# Substitutions in a minibinder directed at alpha-ribazole phosphatase

The target was alpha-ribazole phosphatase from Eubacteriales, an enzyme of vitamin B12 biosynthesis; the sequence used may cover only one domain. Its binding site was formed mostly by loops and helices, with a mixture of aromatic and polar side chains.

Target sequence: MWNRTEDKIKAKITWIRHGMTQANGEHRYIGKTDEPLSETGIRLLQEKKKEYFSSPPEFLYTSPMKRCVQTAELLFERNPILIPEWKEMDFGQFEGKNYEELKDDPCYQKWIDSNGTLPFPGGESREQFIRRSMEGFDWMMSDILKRSEKNTGIQNGTDPQYLKSNCGTEIPVVAVVHGGTIMAVLSSFTGGEYFDFQVKNGEGYETVLEWIQGSWKITSLTKI

Starting binder, 64 residues: MNEKLMEEILEELESVEGFQESDKVYVYSLFRDYIDGKLNDEELKEEFKKFLKHVKLVTLANIG

Folding the sequences together gives this model.
Amino acid sequence: MWNRTEDKIKAKITWIRHGMTQANGEHRYIGKTDEPLSETGIRLLQEKKKEYFSSPPEFLYTSPMKRCVQTAELLFERNPILIPEWKEMDFGQFEGKNYEELKDDPCYQKWIDSNGTLPFPGGESREQFIRRSMEGFDWMMSDILKRSEKNTGIQNGTDPQYLKSNCGTEIPVVAVVHGGTIMAVLSSFTGGEYFDFQVKNGEGYETVLEWIQGSWKITSLTKI
Amino acid sequence: MNEKLMEEILEELESVEGFQESDKVYVYSLFRDYIDGKLNDEELKEEFKKFLKHVKLVTLANIG
């Protein structure tokens, strides 16, 4: 029997909200519309690349949305692995609209009066979005295990505590997603308030996850 | 016309989490209506409050 005090493998996941789109700068609800980064968004990310990101991750995952793929490719100069469950919230009837277009909509007035707690009409509820965001997380962790078996020649199986990485005891992972995805995942792990984890475009969180008693637990959380 | 009120509105707008320079486009349209007499002081404040709530909520939704 091998050493029972062997350290568990950790995943260091850096969560990055995609760069700016034109809709972000105009305070439009942009979910299913597959809008690319704006010219301003690209320029701002290129500046952040110079200042923040010197080491490539071992694994790079994104939402399937163009704006997330572009952000990942720009910052890390490689093709990400897409996670379909991480597509942005379906804003339904509010999709693509700004205040001028929404201010006289009775559904929007009702939604505003609820402080944004009602489901988006014709769209998703927050509960649905959180559920599928966590499905995407679970898929990512399974994919990391599978890919780590190929990289090391060591079978990880279904037990993450034997996960190995080429980068030592912490597996560096980047996930480029939507602000809502970050809020969904981090609030689910911490039990904190959903909106406590909001970030600006191109910002994010760094988390360390450990496999403890049959589940992943966040053991470190730092806003970046 | 109350220039101090318009200055206070801009200061409040610029202090809000999620403020974008493009938000001024809508607020200047409110100021134009106000200067033209289409809105009184209280109507200007109320329209600004409604817009500000949109800015806060769209920012909190973290739209992508």

All structures and outcomes described here were predicted by computation, and none was measured in an experiment. Each variant was built on the best design so far, called the baseline, and compared with it. Substitutions always refer to the binder.

## The third helix and the approach to target His27

The first variant carried T59F, in the binder's third helix, where threonine only grazed target His27 and Gln198. The substitution was predicted to be harmless but no improvement, and it was not kept. The phenylalanine lay against target Gln198 and Lys200, while binder Gly18 lost its backbone hydrogen bond to target His27. Gains and losses may have cancelled.

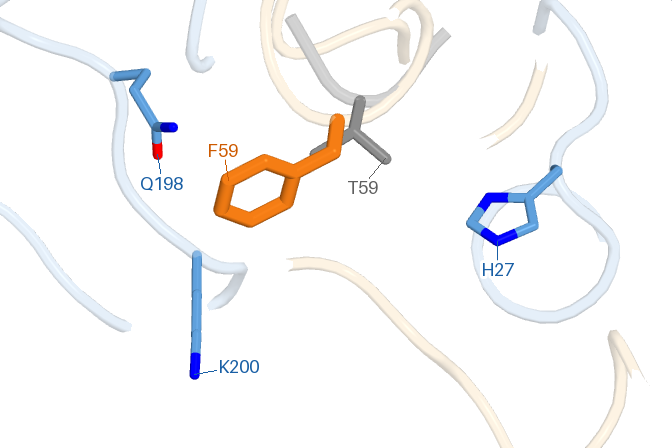
T59F beside target His27, Gln198 and Lys200, with the old side chain in gray, the new one in orange and target residues in blue. Throughout, dashed lines are the polar contacts of just the one model drawn; only those that persist from model to model count as bonds in the text.

In Q20R/F51V/G64T, the replaced glutamine had rested on target Gly25 and His27, the phenylalanine on Tyr99, and the terminal glycine had hydrogen-bonded through its backbone to His18. This variant ranked far worse. It could not be placed on the target with confidence, so there were no reliable contacts to interpret, and no single substitution could be blamed.

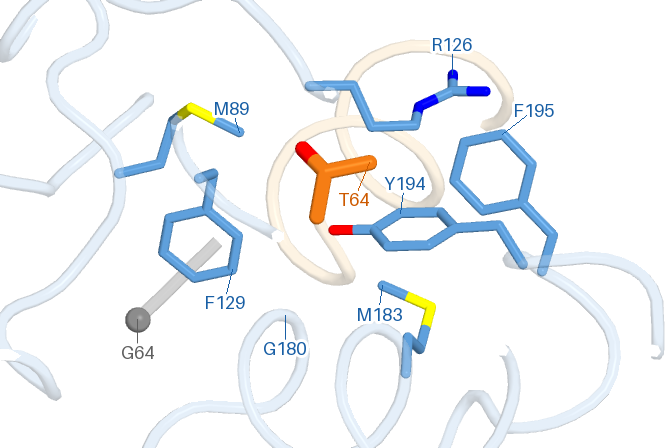
G64T, with the variant laid onto the baseline pose, near target Met89, Arg126, Met183 and Phe195.

S22Q lengthened a second-helix side chain that hydrogen-bonded to the backbone of target Gly25. The ranking was essentially unchanged, and serine stayed. Glutamine made the same bond, suggesting that either polar side chain could serve here.

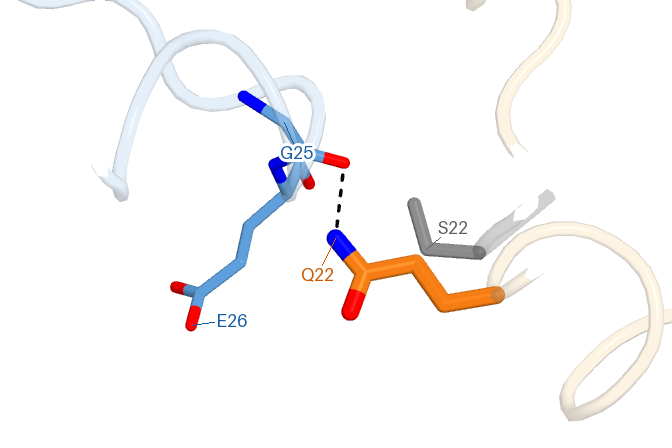
S22Q next to target Gly25 and Glu26.

## The face against target Tyr99, Tyr108 and Trp111

F51V was then tested alone, removing the ring that lay against target Tyr99. It was predicted to weaken binding. Valine still reached Tyr99, but binder Ser22 and Lys53 lost their hydrogen bonds to the target backbone. A small, branched side chain probably covered the tyrosine less well than a ring, and valine is also less suited to a helix.

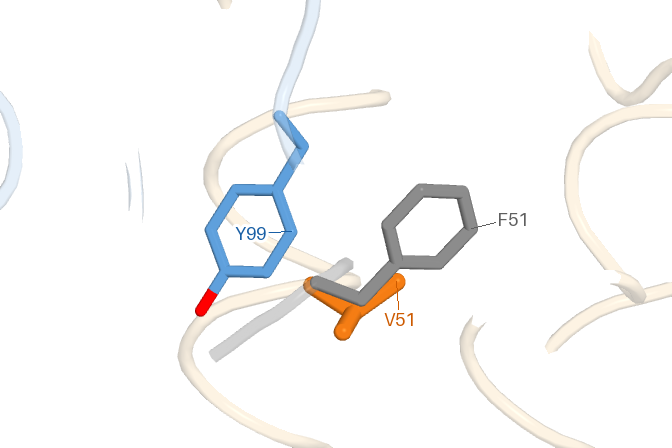
F51V against target Tyr99.

E47Y/H54I paired a position without steady target contact with a well-connected one: binder His54 touched target Tyr99 and hydrogen-bonded to Tyr108 and the His27 backbone. The pair was predicted to be severely damaging. No dependable binding arrangement emerged. Isoleucine may have fitted poorly where a flat ring had sat among aromatic residues, although the new tyrosine could also have contributed.

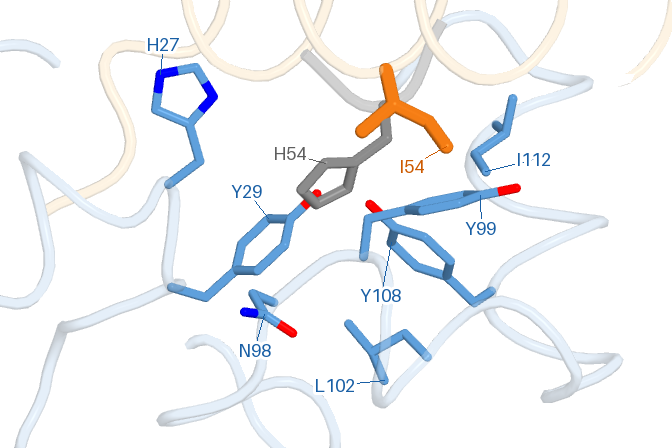
H54I among target His27, Tyr29, Tyr99 and Tyr108.

D23N/L57F/I63Y altered separate patches. Binder Asp23 had hydrogen-bonded to target His27, Leu57 had contacted Trp111, Ile112 and Asn115, and Ile63 had lain against Arg28, Tyr29 and Phe91. The combination ranked worse. Asparagine kept the bond to His27, and both new rings spread onto more of the target, including Phe195. However, hydrogen bonds from binder Gly18, Ser22 and Lys53 disappeared, so the extra bulk may have disturbed the fit elsewhere.

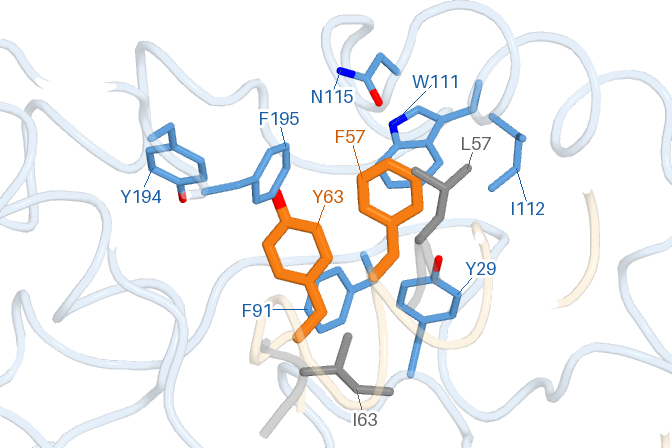
I63Y and L57F with target Tyr29, Phe91, Trp111, Ile112 and Phe195.

## The C-terminal segment and the adjoining helix

G64Y put a large side chain on the binder's last residue, whose backbone had bonded to target His18. It was predicted to be harmful. The tyrosine settled against target Asn24 and His27, and the bond to His18 was gone. Glycine's small size and flexibility probably let the chain end reach polar groups that a bulkier residue could not.

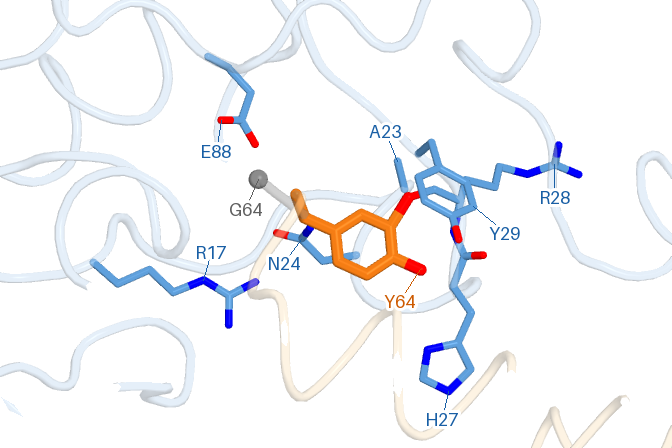
G64Y near target Arg17, Asn24, His27 and Glu88.

In D23E/E47D/A61Q, binder Asp23 had been bonded to target His27, Glu47 had no stable partner, and Ala61 only brushed Tyr29, Met183 and Phe195. Predicted binding weakened. The longer Glu23 lost the hydrogen bond, Asp47 hardly reached target Tyr99, and Gln61 contacted Trp111 and Phe195. Binder Gly18 and Gln20 also lost their contacts with His27. Loosening around that histidine was a plausible cause, as was a polar amide on a hydrophobic patch.

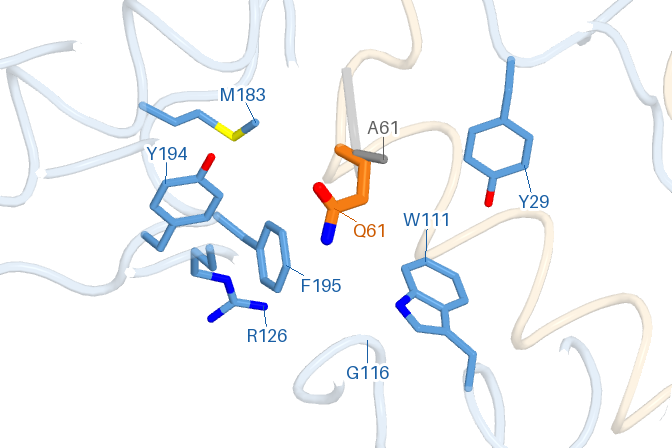
A61Q near target Tyr29, Trp111, Met183 and Phe195.

F51Y/H54F/L57T changed successive turns of the third helix. Binder Phe51 had contacted target Tyr99, His54 had bonded to Tyr108 and the His27 backbone, and Leu57 had covered Trp111, Ile112 and Asn115. The variant was predicted to be advantageous and became the baseline. Tyr51 and Thr57 kept their predecessors' partners, while Phe54 traded hydrogen bonds for packing against target His27, Tyr99 and Tyr108. Binder Ala61 now reached Trp111, and Asn62 gained packing against Arg17 and Gln198. The smaller threonine may have let the helix end sit closer, but the individual contributions were not separated.

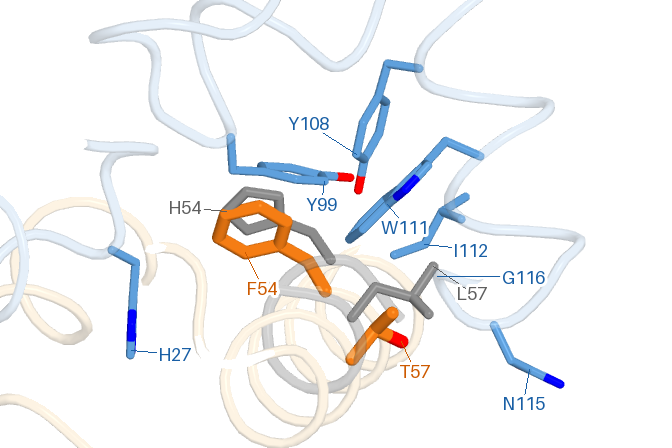
H54F and L57T against target His27, Tyr99, Tyr108, Trp111 and Ile112.

E17H/G64H replaced a binder glutamate at the fringe of target Gln198 and Lys200, along with the terminal glycine, whose backbone now bonded to target Arg17 and His18. The pair ranked far below the baseline. The binder's position became uncertain. Crowding at the chain end would agree with the G64Y result, though losing a negative charge near Lys200 might also have mattered.

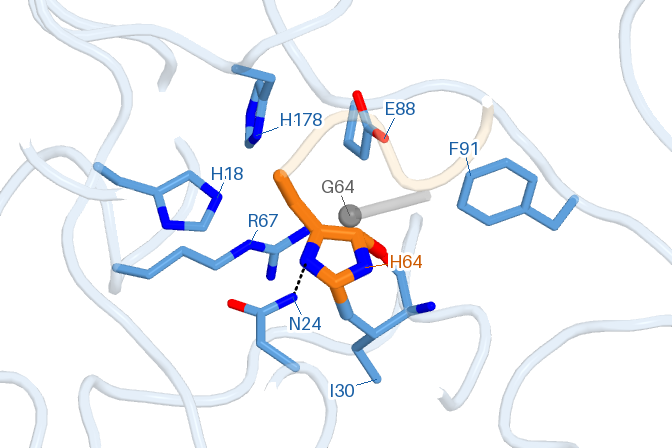
G64H among target His18, Asn24, Arg67, Glu88 and His178.

## The Trp111 and Phe195 patch and the flanking loops

A61F enlarged the alanine that touched target Trp111 and Phe195. This single substitution was predicted to strengthen binding and was carried forward. The ring contacted both residues as well as Gly116, probably filling hydrophobic space that alanine had left open. Binder Ile63 exchanged its backbone bond with target Ile30 for bonds to Arg17 and Asn24, and Thr57 lost contact with Asn115.

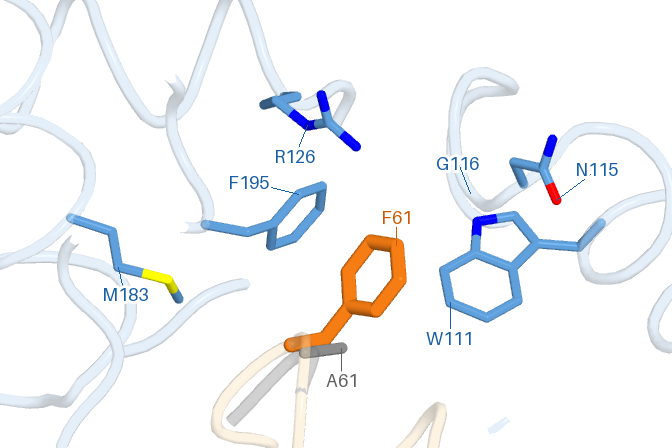
A61F with target Trp111, Gly116, Met183 and Phe195.

D23S/I63F shortened the aspartate bonded to target His27 and enlarged the isoleucine, which rested on Tyr29 and Phe91 while its backbone bonded to Arg17 and Asn24. The prediction was strongly unfavorable. Ser23 scarcely reached His27, and binder Gly18 and Gln20 lost hold of it, although Ser22 gained a bond there. Phe63 lay along target His27, Arg28 and Tyr29 and bonded to the Ile30 backbone, giving up Phe91, Arg17 and Asn24. Either disturbance could have accounted for the decline.

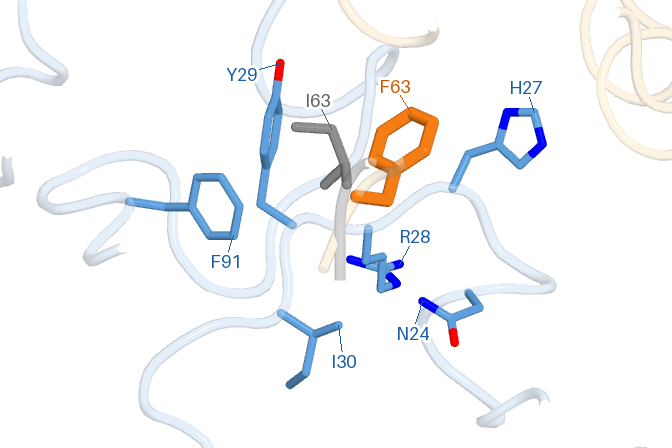
I63F beside target Asn24, His27, Arg28, Tyr29, Ile30 and Phe91.

Q20P/F61W changed the loop glutamine lying on target Gly25 and His27 and the phenylalanine lying on Trp111, Gly116 and Phe195. It was predicted to be very harmful. Tryptophan kept those contacts and extended to target Met89, Phe120 and Arg126, but proline retained only His27, and binder Gly18 lost its bond to that residue. Proline may have distorted the loop, or tryptophan may have been too large despite its wider reach.

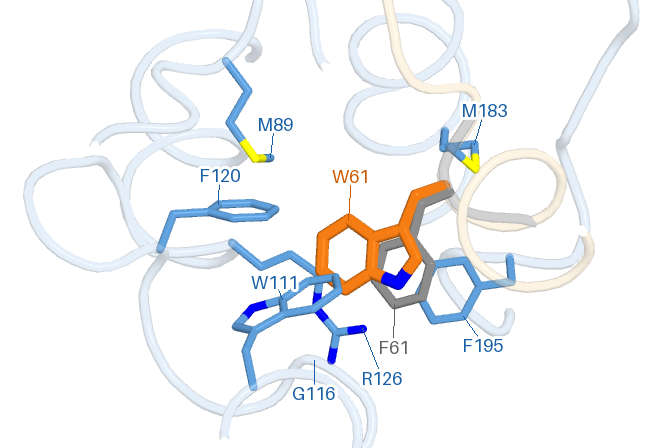
F61W among target Met89, Trp111, Phe120, Arg126 and Phe195.

In S22L/L60G/N62H, binder Ser22 had bonded to the target Gly25 backbone and Leu60 had covered Phe195. Asn62 had bonded to the Val199 backbone while touching Arg17, Gly179, Met183 and Gln198. Predicted binding fell sharply. The binder shifted on the target: Leu22 lay on His27, Gly60 bonded to Arg17, and His62 moved to Met89, Trp111, Tyr194 and Phe195. Leucine could not replace serine's hydrogen bond, and glycine removed a hydrophobic contact and may have loosened the helix, so several causes were plausible.

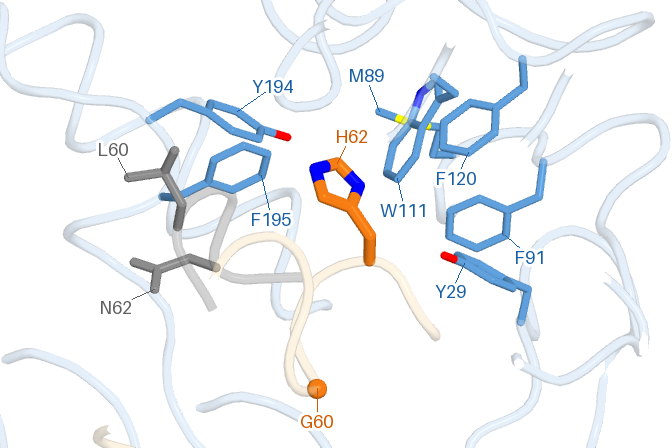
N62H and L60G, with the old binder laid onto the new pose, near target Met89, Trp111, Tyr194 and Phe195.

F54H/N62A restored histidine where phenylalanine had contacted target His27, Asn98, Tyr99 and Tyr108, and trimmed the asparagine lodged by Arg17, Gly179, Met183, Gln198 and Val199. The variant was predicted to be helpful and replaced the baseline. His54 recovered its hydrogen bonds to target Tyr108 and the His27 backbone and lay against Tyr29 and Tyr99. Ala62 touched Gly179 and bonded through its backbone to Arg17, while binder Gly64 gained a bond to Arg67. Histidine's polar ring and a less crowded tail may both have helped; neither was tested alone.

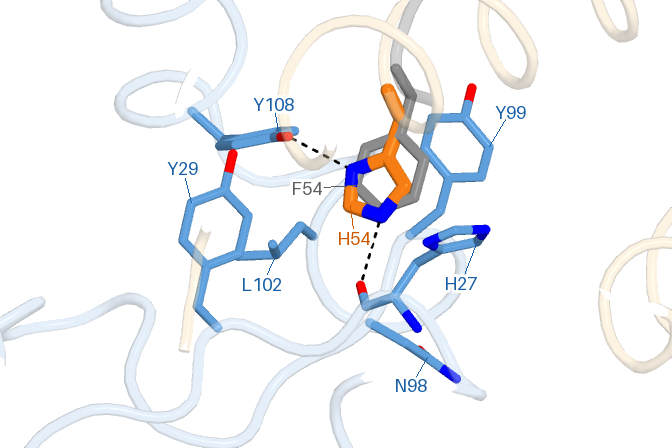
F54H among target His27, Tyr29, Tyr99 and Tyr108.

## The resulting complex

The F54H/N62A variant was the best design overall. It ranked far better than the start, with a confidently predicted interface, and its net substitutions were F51Y/L57T/A61F/N62A.

Final binder: MNEKLMEEILEELESVEGFQESDKVYVYSLFRDYIDGKLNDEELKEEFKKYLKHVKTVTLFAIG

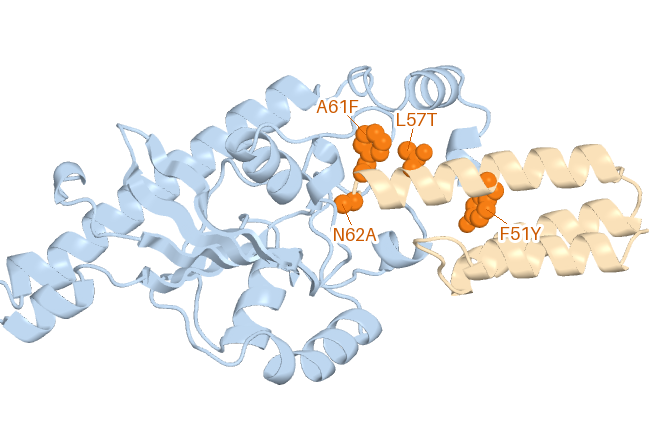
The final complex, with the target in pale blue, the binder in pale orange and side chains that differ from the start as orange spheres.

## What the predictions favored at this site

The predictions favored a third helix that presented rings to the target's aromatic residues. The clearest case was phenylalanine at binder position 61, against target Trp111 and Phe195, with Leu60 alongside. Position 51 suited phenylalanine or tyrosine against target Tyr99, and valine did worse. Position 54 accepted histidine or phenylalanine, with histidine adding hydrogen bonds in the best design. Threonine sufficed at 57, and binder Val55 and Val58 supplied compact packing on target His27.

That histidine was also held by binder Gly18, Gln20 and Asp23, while serine or glutamine at 22 bonded to the target Gly25 backbone. The favored tail was compact: Ala62, Ile63 and Gly64 offered backbone hydrogen bonds to target Arg17, His18, Asn24, Arg67 and Glu88, and Ile63 also covered Tyr29 and Phe91.

The predictions argued against enlarging this tail, since every variant with a larger residue at 62, 63 or 64 ranked worse, although only G64Y was tested alone. They also cautioned against disturbing the contacts around target His27 and against adding bulk merely to touch more of the target.